A tryptophan sits on a strand of our target, a DUF6984 domain-containing protein from Pseudomonadota. It shares the binding site with acidic side chains and loop phenylalanines, so our 69-residue helical minibinder has both charged and greasy surfaces to work with. All structures and binding effects here are computed predictions, not experimental findings.

The target sequence: MSANRPLRSEEIELITAMISESPKGNQLVGSLSERLVEDMKDGGMGSLRFSNTERRIRKFGKKIAEAEFDDEDGVLVSATINVDDSGTLFELDIWKVDFSPLKRYPKFVDIRKIPI

The starting binder: MSKLEEIEEFLNGNPSNYEAKMKFMELIKELKKASPEEREEILELMYAILYYMENPPEVTLEVVIKKVQ

Predicted structure:
């Protein structure tokens, strides 16, 4: 079982950039400092599962945000934020398109949001 | 169930990009162990997953093949 941890500042910056423009997204952002995550075993791309304090089985609900950026080595990265079946933050999926580890999280200005 | 049927069933289940990414990474591991005869089938399955993920398959497979050699 992976250890739960608070979000790092660069992770908060990315998530905030992706979801902050809607009332629901702003509500989710306001609670990020209280959330715990665990690193997913995706080979170092940086994907996160949001921990659930309740002992229920959570299911993938839907994608609520998508963005892309270029990693330090110039490789394209696609990021998606999913909520579970209750509408609660479920995961951040970071997919570097050559399947290599993520080298650097992007600055706010370098994040390109993709319309859902 | 054959490997082809397994992947077809997986993709028909509309997996998330994370799930498809993890399946692809499993196939990378199998590719590293594969005999020359097994490689073509595994590469075809990897191609199908990349196509599902809307990742350019030719570029990505070239990179993966070099890393496995």
């Amino acid at each position: 079982m992976s250890a739960n941890r608070p979000l790092r500042s660069e992770e908060i910056e990315l998530i905030t950039a992706m979801i902050s423009e809607s009332p629901k997204g702003n509500q989710l952002v306001g609670s990020l400092s209280e959330r715990l995550v665990e690193d997913m075993k995706d080979g170092g791309m940086g994907s996160l599962r949001f921990s659930n304090t309740e002992r229920r089985i959570r299911k993938f609900g839907k994608k609520i945000a998508e963005a892309e950026f270029d990693d330090e080595d110039g490789v394209l990265v696609s990021a998606t934020i999913n909520v579970d079946d209750s509408g609660t933050l479920f995961e951040l999926d970071i997919w570097k398109v050559d399947f290599s580890p993520l080298k650097r999280y992007p600055k706010f200005v370098d994040i390109r949001k993709i319309p859902i | 169930m054959s490997k082809l049927e397994e992947i077809e069933e997986f993709l028909n289940g509309n997996p998330s990009n994370y799930e498809a990414k993890m399946k692809f990474m499993e196939l990378i591991k199998e590719l590293k162990k594969a005999s020359p005869e097994e490689r073509e089938e595994i590469l075809e399955l990897m191609y199908a997953i990349l196509y599902y993920m809307e990742n350019p398959p030719e570029v990505t497979l070239e990179v993966v093949i070099k890393k496995v050699q």

At the start, the binder's second helix makes most of the contacts, with K21 reaching toward target D42, D93 and that tryptophan, W95. Each variant is built from the best design so far and compared with it. Residues belong to the binder unless marked as the target's.

## M53H and E54R

In helix 3, M53 rests on target W95, while E54 has no steady partner. How does a variant with M53H and E54R fare? Better, by prediction, so both mutations stay.

H53 only grazes target K63 and R54 has no lasting contact, but N14 now meets target F60, and N17 meets target T80 and D93. Any benefit may therefore be indirect.

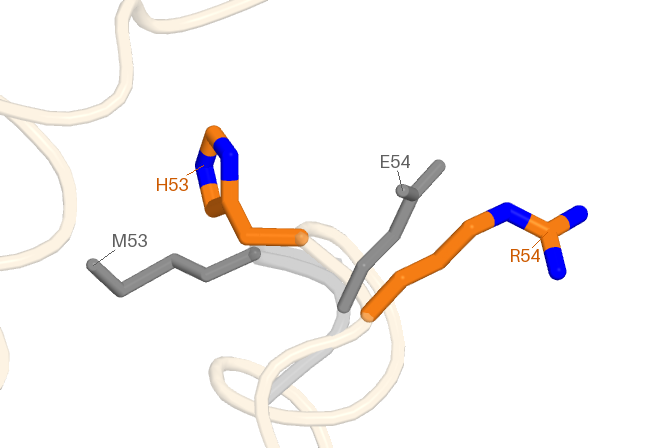
M53H and E54R, with old side chains gray and new ones orange; target residues, blue in these close-ups, are too distant to appear here. The close-ups each come from a single predicted structure, whose polar contacts are dashed; a bond that most other predictions lack is treated as absent in the text.

## K21N and F24Y

K21 forms salt bridges with target D42 and D93 and hydrogen bonds with target S47 and the I94 backbone. Nearby, F24 lies against target W95 and F99. Do K21N and F24Y push affinity up or down? Far down, in the prediction.

The variant cannot be placed reliably on the target. Asparagine is short and neutral, so it probably cannot replace lysine between those acids.

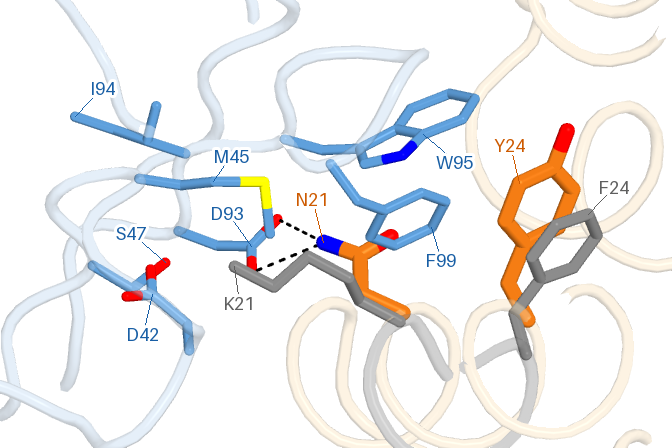
K21N and F24Y, with target D42, D93, W95 and F99.

## S16N and V63N

S16, in the loop before helix 2, touches target F60 and hydrogen-bonds to target E91. V63, in helix 4, sits against target V97 and D98. What are S16N and V63N likely to do to binding? They are expected to diminish it.

N16 merely brushes target E91, and N63 loses target V97. Either the missing hydrogen bond or the reduced nonpolar contact could be responsible.

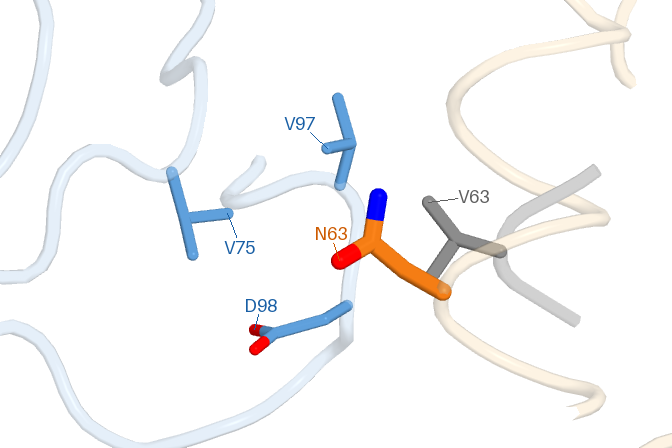
V63N, with target V75, V97 and D98.

## F24Y and M25K

On helix 2, F24 contacts target W95 and F99, and M25 contacts target M45 and F99. Would binding suffer with F24Y and M25K? No, predicted binding improves, and both are carried forward.

Y24 keeps the aromatic partners, K25 keeps target F99, and N17 gains hydrogen bonds to target N82 and E91. Lysine may suit this acidic site, though neither mutation is tested alone. The result also points to K21N as the earlier culprit.

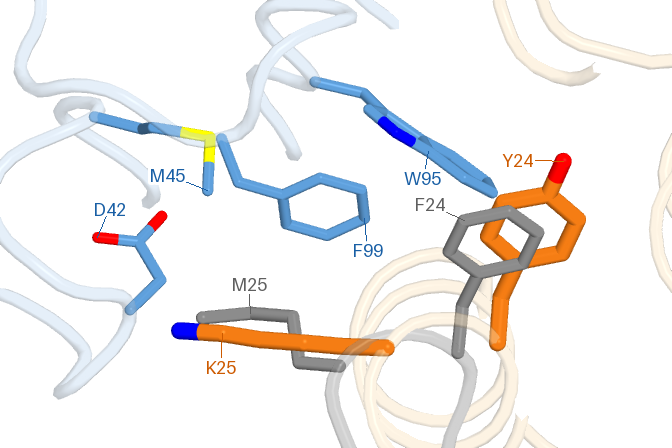
F24Y and M25K, with target D42, M45, W95 and F99.

## S16E and P56I

S16 holds target F60 and E91, while loop residue P56 has no stable contact. Are S16E and P56I bad news for binding? Yes, modelled binding suffers badly.

E16 forms a salt bridge with target R49 and I56 reaches target W95, but the binder shifts, breaking Y18's hydrogen bond to the target K41 backbone. The new contacts apparently do not repay the rearrangement.

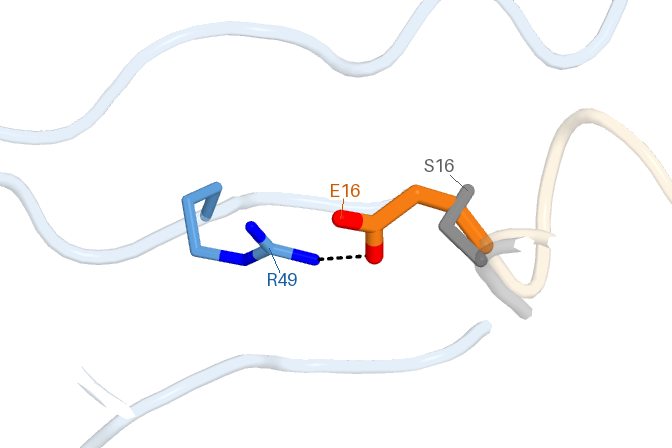
S16E and target R49, with the old binder overlaid on the new pose.

## Y24A and K67I

Y24 leans on target W95 and F99, and K67 in helix 4 hydrogen-bonds to the target D98 backbone. How does the variant with Y24A and K67I compare? It is predicted to fare worse.

A24 no longer reaches target W95, and I67 touches target D98 without the hydrogen bond. Losing either the ring or the amine could explain the drop.

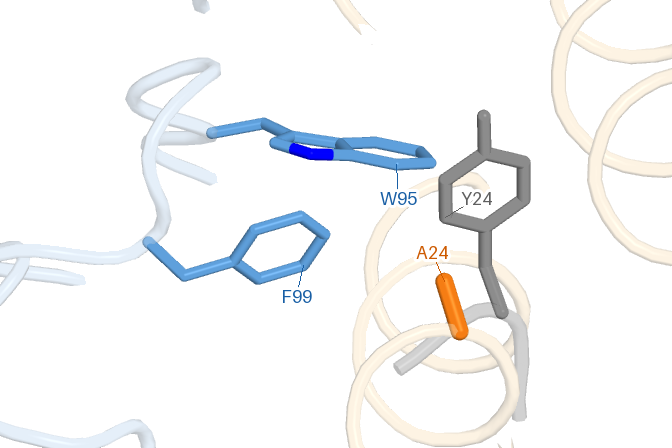
Y24A, with target W95 and F99.

## Y18I and R54M

Y18, on helix 2, spreads across target M40, D42, S47, E91 and D93 and hydrogen-bonds to the target K41 backbone. R54 skims target K63, E66, P115 and I116. Which way do Y18I and R54M move affinity? Sharply down, as computed.

The binder shifts, with I18 retaining only target D93 and M54 settling around target L76 and W95. Isoleucine probably cannot stand in for tyrosine's broad ring and hydroxyl.

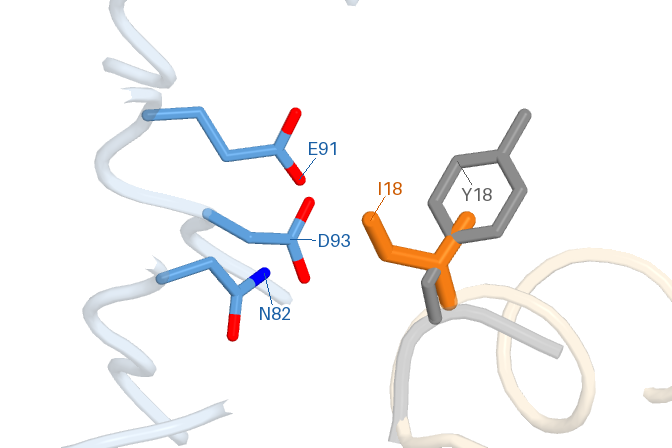
Y18I and target N82, E91 and D93, with the old binder overlaid on the new pose.

## S16E and K25R

S16 sits by target F60 and E91, and K25 lies along target F99. What should we expect from S16E and K25R? A large predicted loss of binding.

No convincing bound arrangement emerges, so contacts cannot explain it. One possibility is that glutamate is repelled by target E91, the serine's former partner.

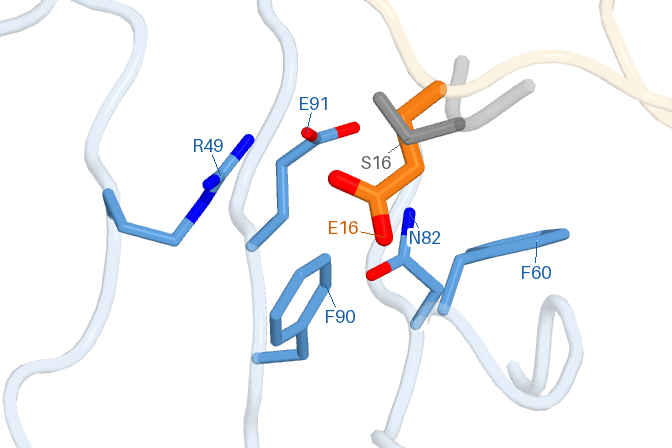
S16E overlaid on the earlier pose, with target R49, F60 and E91.

## Y18K and H53Y

Y18 covers the patch around target M40, and the H53 backbone hydrogen-bonds to target K63. Would Y18K and H53Y hurt binding? Yes, severely, according to the prediction.

The binder's placement becomes uncertain. Lysine might seem a match for the nearby acids, but the tyrosine's shape probably matters more, and H53Y may contribute too.

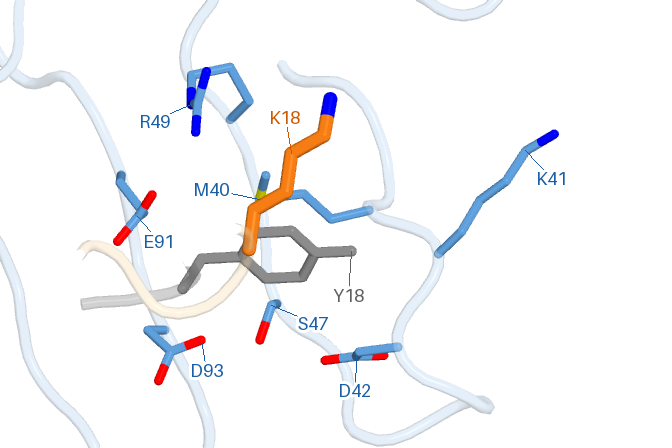
Y18K overlaid on the earlier pose, with target M40, K41, D42, E91 and D93.

## R54A and N55T

R54 and its loop neighbour N55 make only glancing contacts, both including target E66. Are R54A and N55T bad news? Yes, computed binding weakens.

A54 meets target W95 and T55 stays loosely engaged, while N17 loses its backbone hydrogen bond to target E91 and M22 leaves target D42. These mutations may disturb how helix 2 sits.

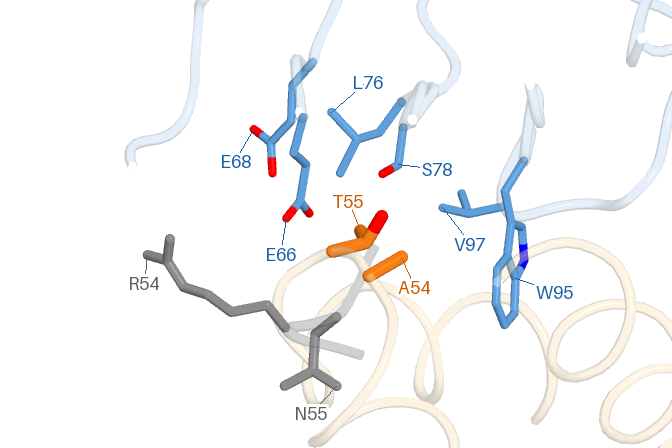
R54A and N55T near target E66, E68 and W95, with the old binder overlaid on the new pose.

## N17A and V63I

N17, early in helix 2, touches target T80 and D93 and hydrogen-bonds to target N82 and E91. V63 rests on target V97 and D98. How does a variant with N17A and V63I do? Far worse, by prediction.

A17 keeps the packing but loses the hydrogen bonds, and I63 loses target D98. Alanine may be too small to offer anything in exchange.

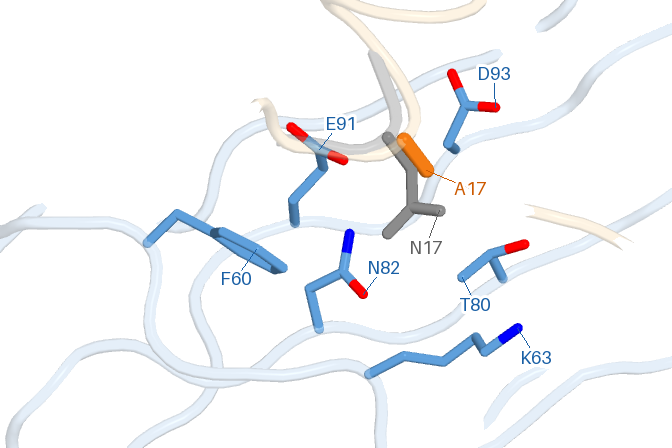
N17A, with target T80, N82, E91 and D93.

## K21L and V63L

K21 bridges target D42 and D93, while V63 contacts target V97 and D98. Do K21L and V63L raise or lower affinity? They lower predicted affinity steeply.

There is no trustworthy pose to inspect. Leucine can mimic some of lysine's greasy stem, but it would likely leave the target's acids without their charged partner.

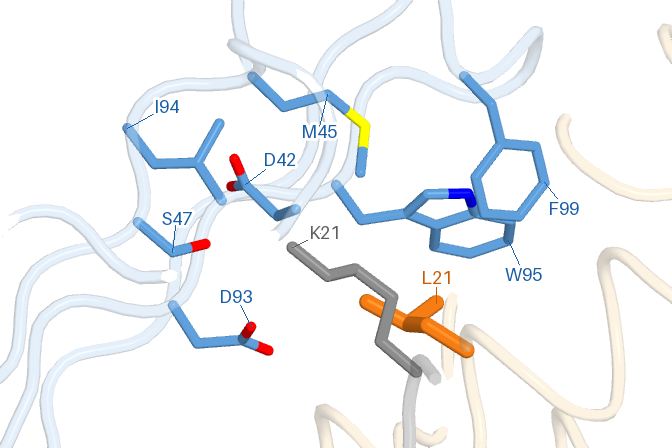
K21L, with target D42, S47, D93 and W95.

## S16N and V63W

S16 bonds to target E91, and V63 nestles beside target V97 and D98. What is the likely effect of S16N and V63W? Much weaker modelled binding.

The complex has no dependable structure. S16N fares less badly alongside V63N, hinting that bulky tryptophan adds trouble, although the parent designs differ.

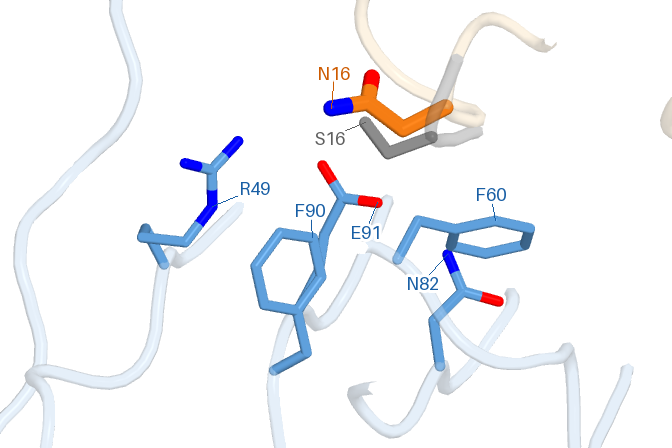
S16N, with target R49, F60 and E91.

## S16Y and K25M

S16 contacts target F60 and E91, and K25 contacts target F99. Would binding suffer with S16Y and K25M? Yes, the predicted loss is large.

Both new residues keep those partners, yet N17 and Y18 lose hydrogen bonds to target E91 and K41, respectively. The larger residue at 16 may be nudging its neighbours out of place.

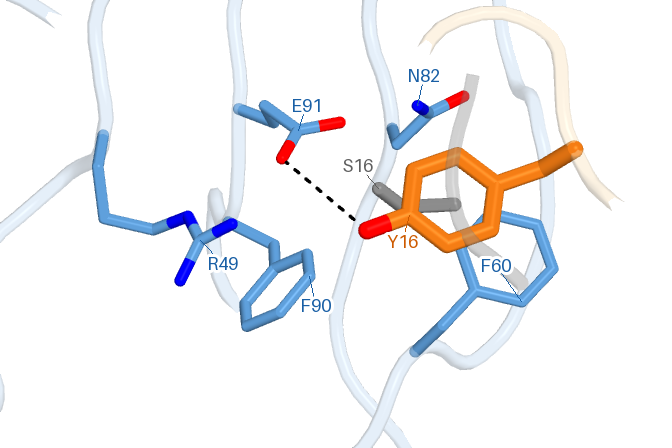
S16Y, with target F60, N82 and E91.

## N17M and I28S

N17 lies against target T80 and D93 and hydrogen-bonds to target N82. Farther along helix 2, I28 touches target F99. Are N17M and I28S bad news? No, good news: predicted binding rises, and this becomes the best design so far.

M17 fits against target F60, K63 and N82, keeping the backbone hydrogen bond to target E91, and P56 gains target K63. S28 hardly reaches target F99. Methionine's long, flexible chain plausibly supplies packing that alanine cannot, though its effect is not isolated.

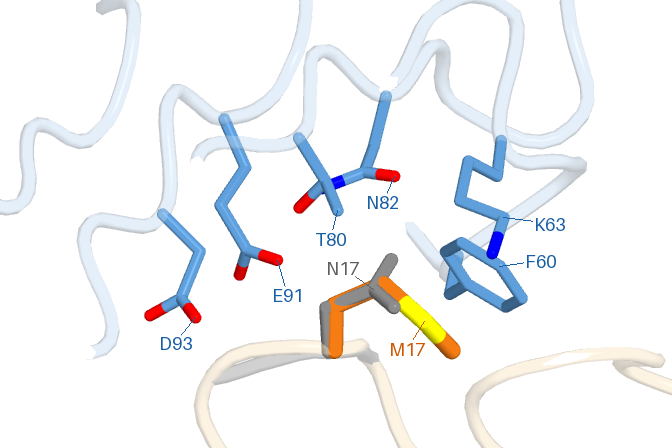
N17M, with target F60, K63, N82 and E91.

## N14G and R39K

Loop residue N14 hydrogen-bonds to the target F60 backbone, while R39 in helix 3 has no regular partner. How does the variant with N14G and R39K fare? About equally in the prediction, so neither is kept.

G14 just brushes target F60, and K39 remains unengaged. The lost hydrogen bond seems dispensable, or is offset by Y18 regaining target D93.

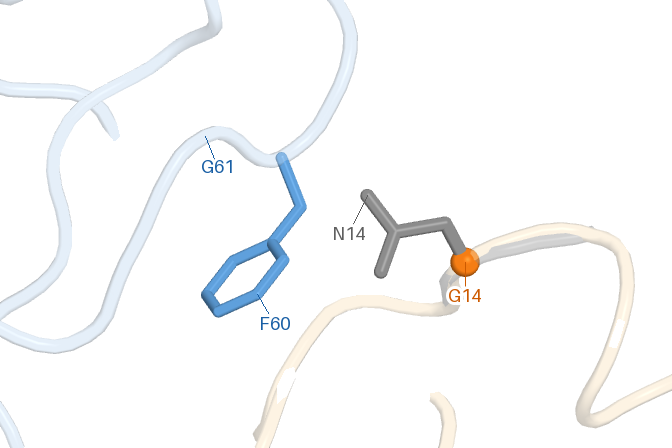
N14G, with target F60 and G61.

## M22K and K25V

On helix 2, M22 touches target D42 and K25 touches target F99. Do M22K and K25V send affinity up or down? Far down, as modelled.

V25 keeps its partner, but K22 makes no steady contact, and R54 loses a hydrogen bond to the target P115 backbone. Losing methionine's packing may be the cost: a lysine near an acid does not guarantee a salt bridge.

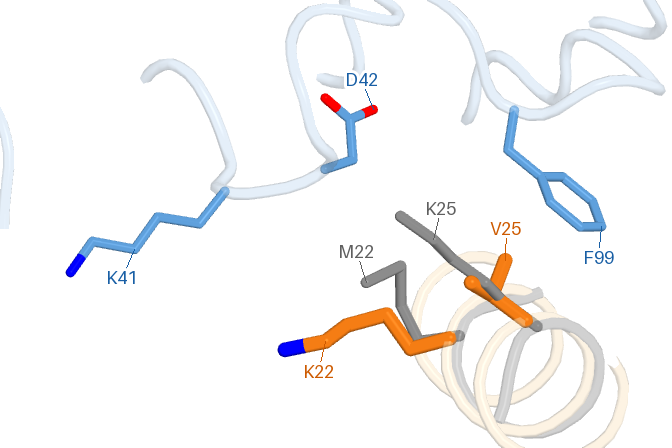
M22K and K25V, with target K41, D42 and F99.

## K3L and E26K

Neither K3 in helix 1 nor E26 in helix 2 consistently touches the target. What are K3L and E26K likely to do? Next to nothing to predicted binding, and they are not adopted.

Both replacements also stay off the interface, which probably explains the tie.

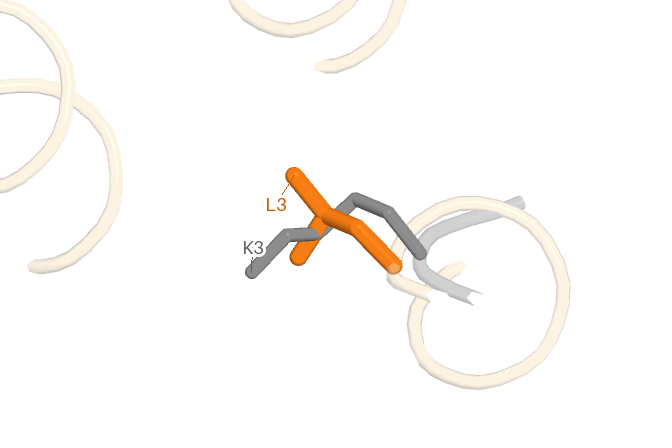
K3L, with no target residue near enough to show.

## K32E and V68I

K32 in helix 2 and V68 in helix 4 lack steady target partners. Would K32E and V68I harm binding? No, it is expected to hold steady, and the best design so far stands.

Neither new side chain engages the target, so even a charge reversal seems to matter little.

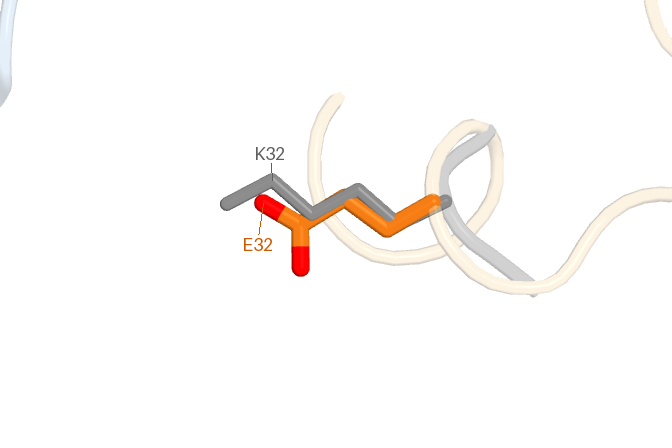
K32E, with no target residue close enough to draw.

## What this target wants

The best design overall carries N17M, F24Y, M25K, I28S, M53H and E54R. It is predicted to bind far better than the start, with a confidently modelled interface.

Its sequence: MSKLEEIEEFLNGNPSMYEAKMKYKELSKELKKASPEEREEILELMYAILYYHRNPPEVTLEVVIKKVQ

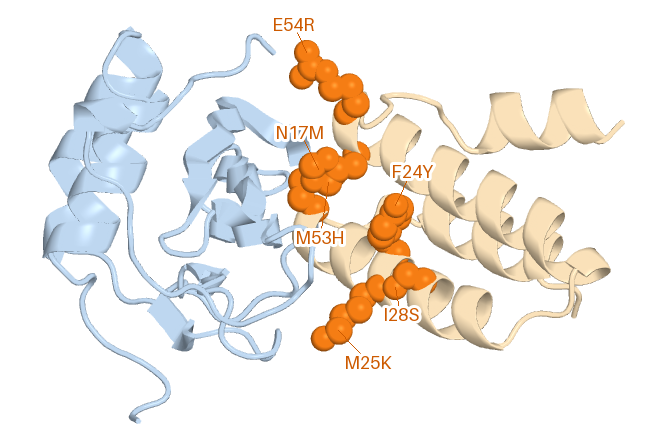
The final complex, with the target pale blue, the binder pale orange and the changed side chains as orange spheres.

The predictions favor an interface built on helix 2, with a lysine at binder position 21 between target D42 and D93, a tyrosine at 18 beside target M40 and K41, and an aromatic ring at 24 against target W95 and F99. They also favor a small serine at 16 to bond with target E91, and methionines at 17 and 22 to pack against target F60 and D42, respectively. In support, K25 lies along target F99, H53 meets target W95 and K63, and R54 pairs with target E66.

Because mutations come in pairs, these preferences are inferences. Still, the predictions argue against enlarging S16, neutralizing K21 or removing the rings at 18 and 24. Every replacement of K25 or V63 also loses, though always alongside another interface mutation. Changes away from the site do little, and new contacts that come with a displaced helix 2 look like a poor trade.